# Designing a minibinder around a helical arginine

An arginine sits in the middle of the binding site on this DUF465 domain-containing protein from Microbulbifer, among leucines and glutamates. Its charged tip can form salt bridges and hydrogen bonds, while its long stem offers a surface for nonpolar contact.

Target sequence: MPYIEAHTLERDFPEHVDIIKQLYEENLEFKLESERYHQLDKKIRGLEAAGVTTDDQNYNSLKRLRVQMKDQLYQQIIDFSPAHEPG

Starting minibinder, 93 residues: SEQVRRALLRIISRVEDAIRRDATTPEQRRGAEEALAVLESLRRSVERGDQDVETRRSAASTAVRAYSRAGGDATFLQWSLELLIQLVEVAQQ

The predicted pose of the binder on its target:
């Protein structure tokens, strides 16, 4: 189910859904990175559902990674869409 | 292909930048220098088109281990280099 793997990113950036769908189809790096972002989000949510403590170092490293991946994917979206909303 | 090669080089650059931002202690900086040297070798291999997946996997593992042993947070490094290997594997279809 290749497109379903980008669902997390579309949730995060609903204003960019059309761009996300286009990048997912056209850019292999973006597609794989979006799939990995979705899997990371699932893993984090699974830990939370299992009651992981907020001082767990692995959990906090994964949360930092999720932020980094989100930022990297956002930059690719913006670079694809030069007519960006100012402000 | 050229698109894949550019993607691999972008990933290597992002990892290098992340290591430089993460390394704050003298021990971490020494480990970062070790990892960066391995990543430079990987970059040159990508530029030359020398595309042995196992050699690249070994280099990635070496860089991760070097930084992790120095007490660095290698999570982003490992995750990003796994993406690099996945791109190489998919591109060989």

That arginine, target R36, faces the binder's helix 4, while helix 1 faces target E29 and E33. All structures and effects on binding here come from a computer's assessment of the interface, not from measurement. Each round edits the working design, the best so far.

## Helix 4 and the target's leucines

Round 1. What does L87V do in helix 4?

Prediction: It is expected to reduce affinity. L87 rests against target L28 and L32, which the shorter valine only grazes, so lost reach is the likely cause. Binder Q86 also loses target L32, although binder I11 gains target E29.

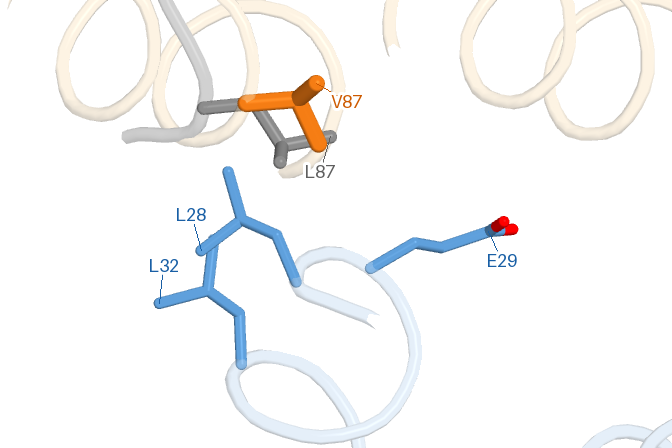
L87V is shown with the old side chain gray, the new one orange, and target L28, E29 and L32 blue. Here and below, any dashes link polar atoms that lie close in one sampled model; the text follows the consensus of the predictions, so the two can differ.

Round 2. How does L83K, a turn earlier, fare?

Prediction: Affinity is expected to fall sharply. L83 lies against target L32, E33 and R36, and with lysine the binder cannot be placed reliably. A positive charge beside R36 may be repelled.

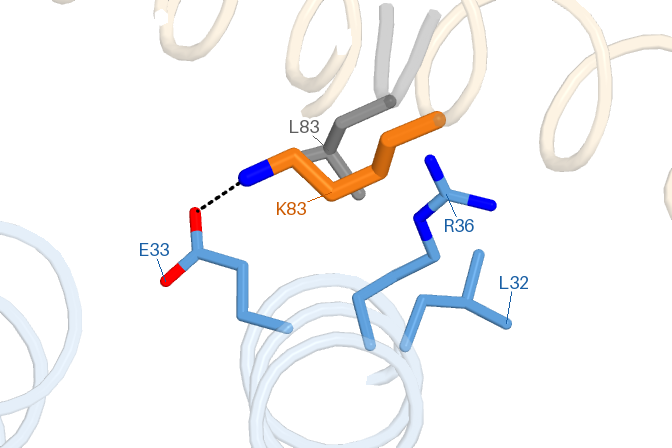
L83K is shown with target L32, E33 and R36.

Round 3. What follows from F76M, near the start of helix 4?

Prediction: A large loss of affinity is expected. F76 contacts target L65 and Q68, whereas the methionine variant has no dependable bound structure. A flexible chain may fit here less well than the ring.

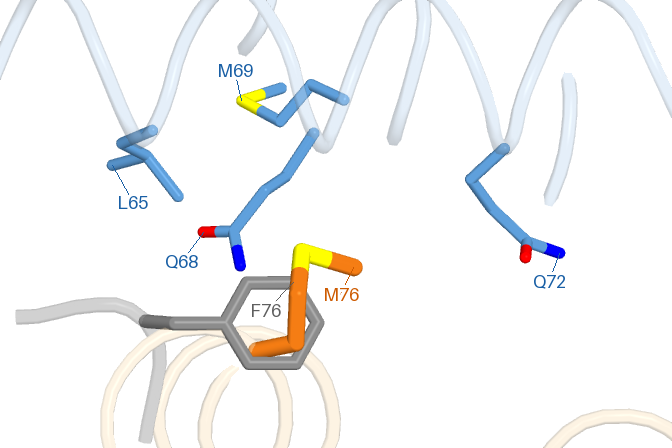
F76M appears beside target L65, Q68, M69 and Q72.

## Helix 1 and the acidic patch

Round 4. What is the effect of R10L in helix 1?

Prediction: The edit is expected to reduce affinity. R10 forms a salt bridge with target E29, which leucine cannot do. That probably explains the loss, though the variant's placement is uncertain.

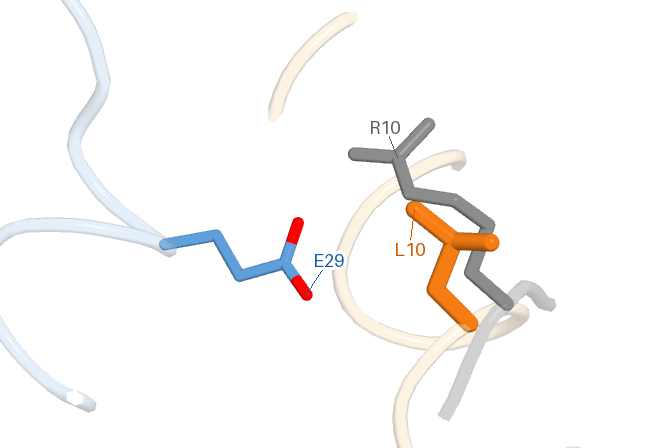
R10L is shown with target E29.

Round 5. And R14M, one turn along?

Prediction: Expected affinity drops steeply. R14 pairs with target E29 and E33, and both touches and hydrogen-bonds to target Q72. No reliable complex emerges with methionine, suggesting that a long side chain without the charged tip is insufficient.

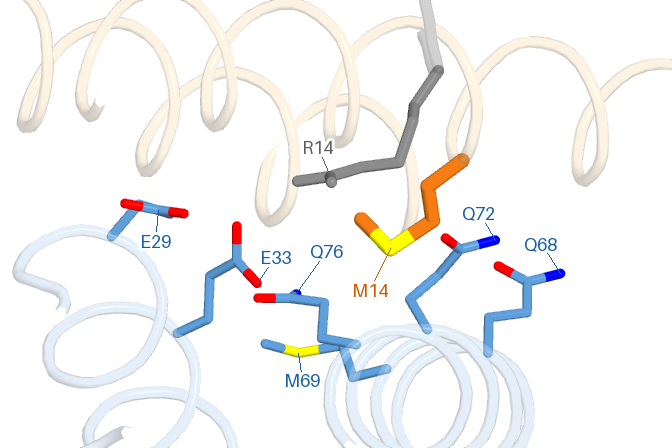
R14M is shown with target residues including E29, E33 and Q72.

## Target R36 and the neighbouring glutamates

Round 6. What does L83S do in helix 4?

Prediction: It is expected to enhance affinity, and it joins the working design. Serine trades leucine's contacts with target L32, E33 and R36 for a hydrogen bond to R36, while binder L87 loses target L32. A small, neutral hydroxyl group seems to suit the arginine better than either leucine or lysine.

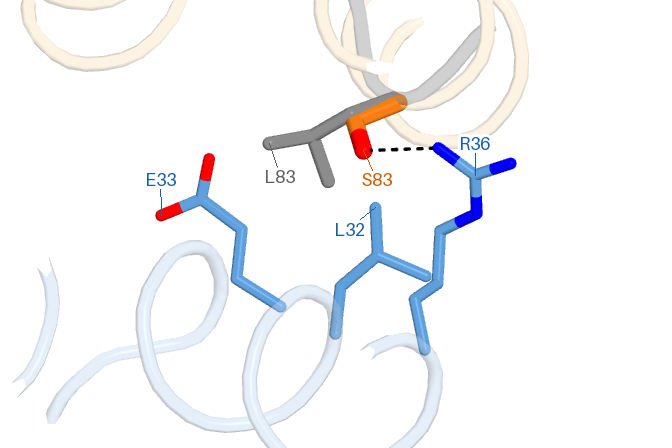
L83S appears beside target L32, E33 and R36.

Round 7. With S83 in place, how does R14N fare?

Prediction: Much weaker binding is expected. Asparagine loses the salt bridges to target E29 and E33 and scarcely reaches target Q72. New contacts elsewhere, including binder D73 with target S61, apparently cannot compensate.

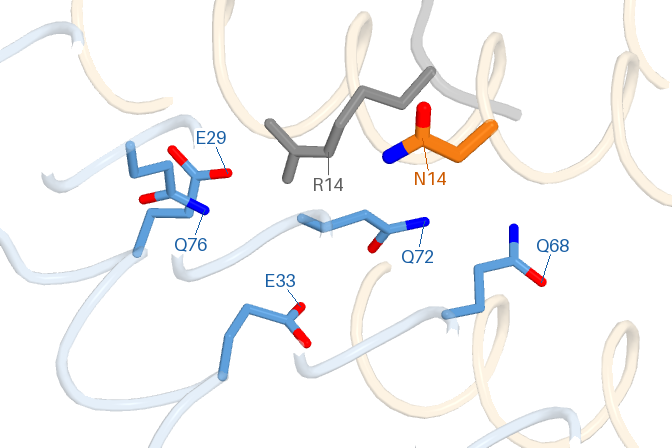
R14N is shown with target residues including E29, E33 and Q72.

Round 8. What about reversing the charge with R14D?

Prediction: This is expected to reduce affinity greatly. The bound arrangement is uncertain, but aspartate puts a negative charge where arginine paired with target E29 and E33. Together, the substitutions suggest that this position needs both reach and positive charge.

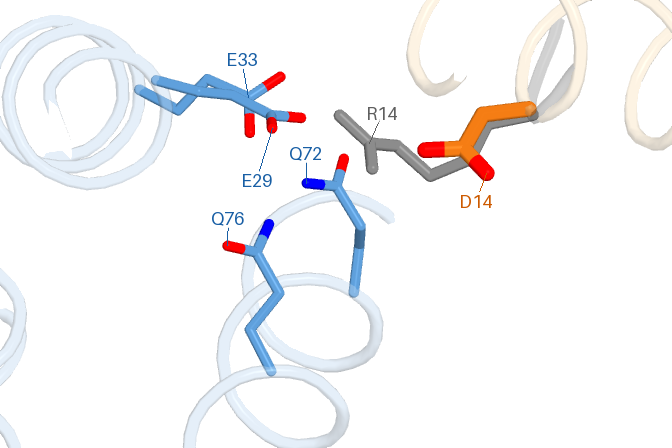
The R14D variant is overlaid on the earlier design's pose, with target E29, E33, Q72 and Q76.

Round 9. What happens with S45R in helix 2 and E82D in helix 4?

Prediction: The pair is expected to lower affinity. Binder position 45 has no lasting target contact before or after, and D82 retains E82's salt bridge to target R36. Elsewhere, binder T75 moves from target L65 to L62, and hydrogen bonds form to target S61 and R36. These contacts do not clearly explain the loss or assign it to either edit.

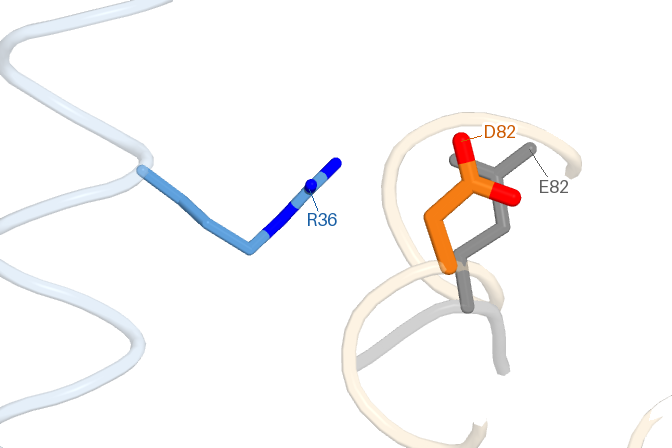
E82D is shown with target R36.

Round 10. How do W79F and S83L act together in helix 4?

Prediction: Affinity is expected to drop markedly. W79 lies against target R36, L40, L65 and M69, with a backbone hydrogen bond to R36, and S83 also bonds to that arginine. The variant cannot be positioned with confidence. Restoring leucine undoes an earlier gain and the smaller ring may cover less surface, but their shares cannot be separated.

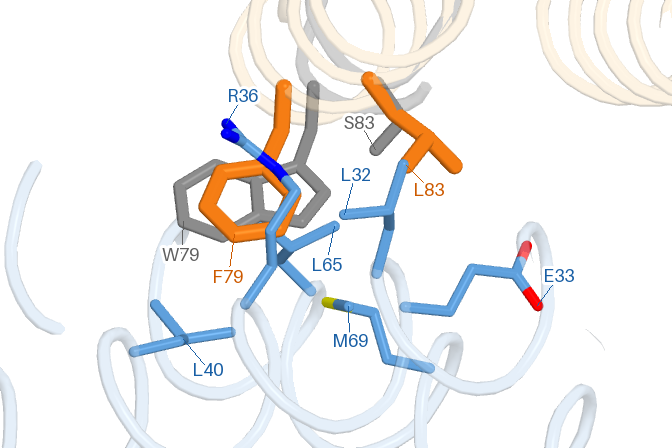
W79F and S83L appear with target L32, E33, R36, L40, L65 and M69.

## Helix 3, behind the contact surface

Round 11. What do the binder edits S58A and T62D do?

Prediction: They are expected to reduce affinity. Neither position steadily touches the target in either form, so the contacts offer no explanation. An effect on the binder's own fold is possible, since aspartate is a poor helix former.

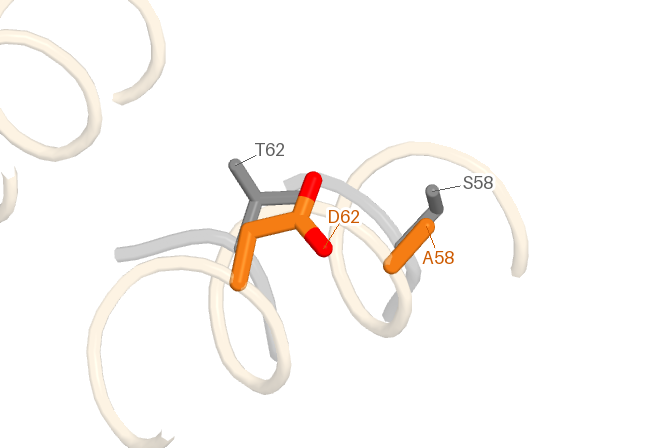
S58A and T62D are shown, with no target residue near enough to draw.

## Along helix 4 and across to helix 1

Round 12. What comes of combining F76A and L87K?

Prediction: The pair is expected to enhance affinity greatly, and both edits enter the working design. Where F76 touched target L65 and Q68, alanine keeps L65 and adds a backbone hydrogen bond to target S61. Where L87 touched target L28, lysine forms a salt bridge with target E35 and lies along R36.

The binder also shifts. Its V4 and A7 now meet target L28, while losses include the salt bridge from binder R14 to target E33 and the backbone bond from binder W79 to target R36. Less bulk at one end of helix 4 and a charge pair at the other may favor this seating, but neither edit is tested alone.

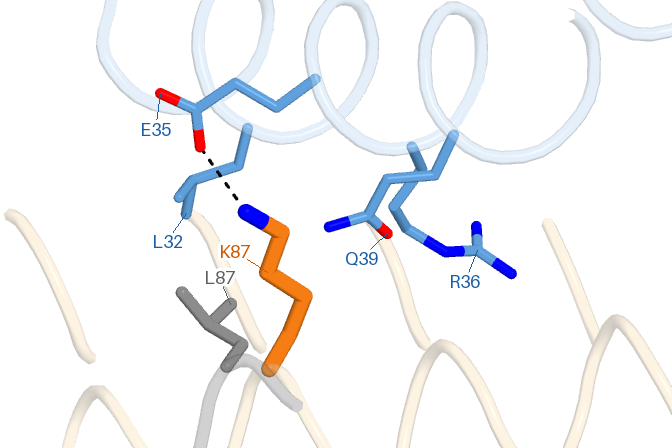
L87K is shown with target L32, E35, R36 and Q39, with the old binder overlaid on the new pose.

Round 13. What results from Q28K in helix 2 with W79A in helix 4?

Prediction: A steep fall in affinity is expected. W79 now spans target R36, Q39, L40, K43, L62, L65 and M69, whereas binder Q28 has no stable target contact. The variant gives no trustworthy complex. Removing the broad ring is the likelier cause, though it is not isolated.

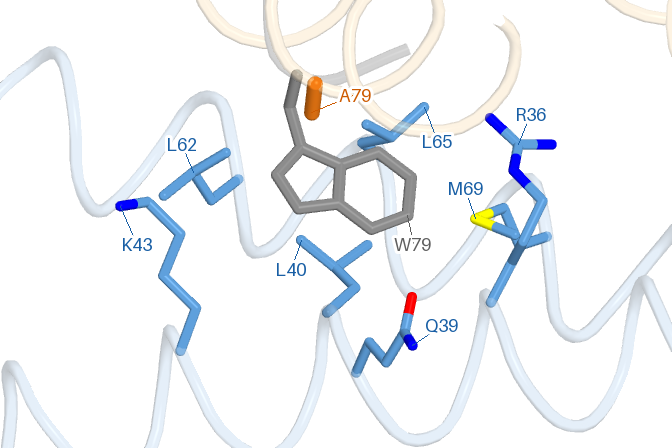
The W79A variant is overlaid on the earlier design's pose, with target residues including R36, L40, L65 and M69.

Round 14. How about A7L in helix 1 with K87R in helix 4?

Prediction: These are expected to reduce affinity substantially. R87 keeps lysine's contacts with target E35 and R36. A7 touched target L28 and E29, while L7 touches E29, L32 and E33, and binder I11 loses the latter two. Binder R14 regains target E33, but binder A76 loses its bond to target S61. Leucine may crowd helix 1, though either edit could be responsible.

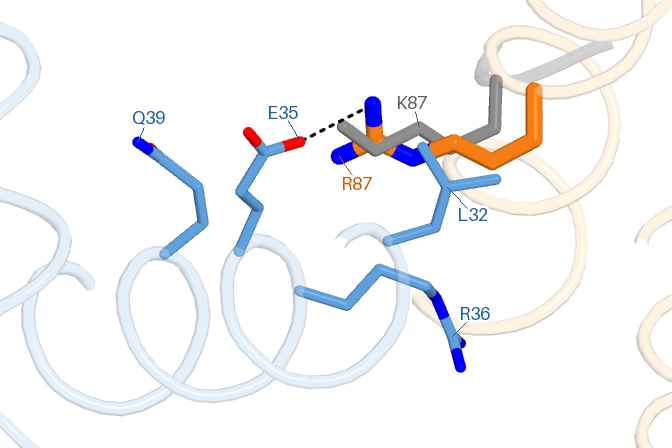
K87R appears beside target L32, E35, R36 and Q39.

## The loop and the start of helix 4

Round 15. What does D73K do in the loop before helix 4?

Prediction: Expected affinity is far lower. D73 hydrogen-bonds to target S61 and forms a salt bridge with target R64. Lysine leaves the binder's placement in doubt, plausibly because it turns attraction to R64 into repulsion.

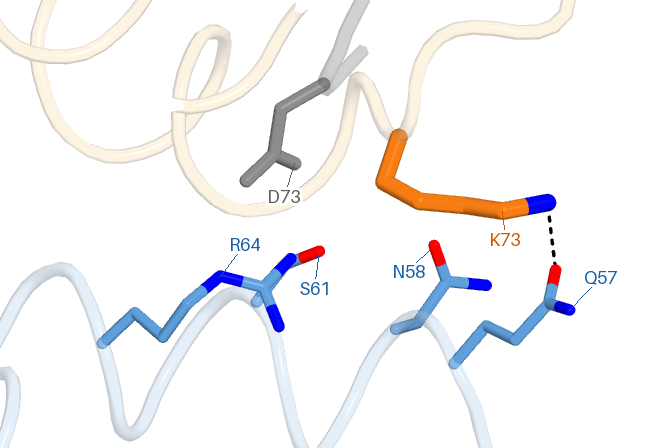
D73K is shown with target Q57, N58, S61 and R64.

Round 16. How does A76H fare?

Prediction: It is expected to weaken binding considerably. Histidine still touches target L65 but lacks alanine's backbone bond to target S61. Binder W79 loses target M69, and binder S80 and K87 lose contacts with target R36, suggesting that the added bulk disturbs the seating of helix 4.

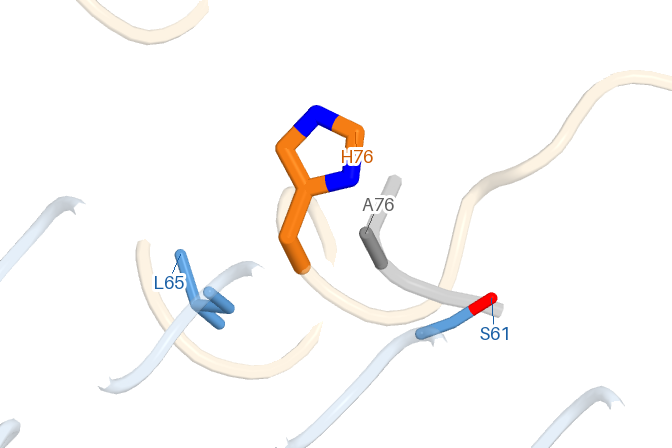
A76H appears beside target S61 and L65.

Round 17. What is the effect of S80N in helix 4?

Prediction: A large reduction in affinity is expected. S80 has a backbone hydrogen bond with target R36, and asparagine also hydrogen-bonds to that residue. The larger side chain may fit awkwardly, but the contacts do not explain so large a loss.

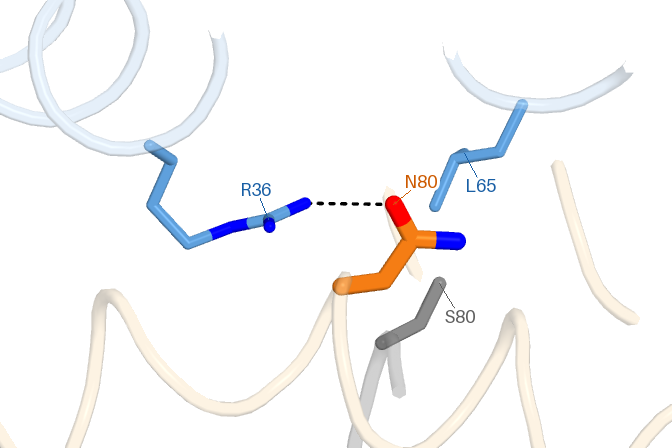
S80N is shown with target R36 and L65.

## The whole interface

The best design comes from round 12 and carries F76A, L83S and L87K. It is predicted to bind far better than the starting design.

Final sequence: SEQVRRALLRIISRVEDAIRRDATTPEQRRGAEEALAVLESLRRSVERGDQDVETRRSAASTAVRAYSRAGGDATALQWSLESLIQKVEVAQQ

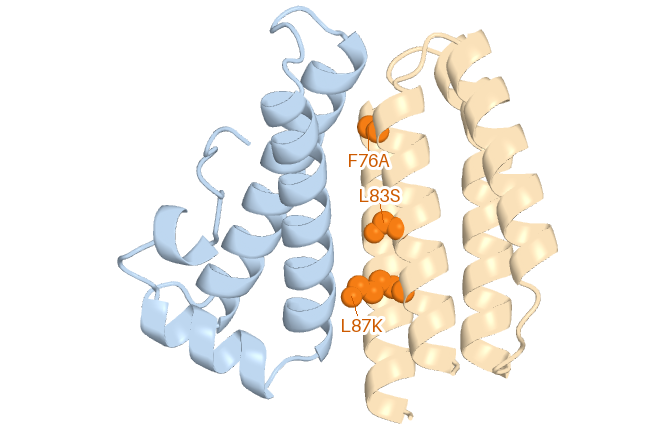
The final complex shows the target in pale blue and the binder in pale orange, with side chains that differ from the start as orange spheres.

The predictions favor a broad aromatic side chain, W79, at the heart of the binder's interface, covering the surface around target L40, L65 and M69. Beside it they favor small residues: alanine at 76 against target S61 and L65, and serines at 80 and 83 against target R36. Complementary charges surround this centre, with binder R10 and R14 meeting target E29, binder D73 meeting target R64, and binder K87 meeting target E35. The gain from A76 and K87 is seen only as a pair.

The predictions argue against removing the helix 1 arginines, placing lysine at binder position 73 or 83 beside a target arginine, or enlarging A76 or S80. Less directly, since the evidence comes from paired edits, they also disfavor shrinking W79 or enlarging A7.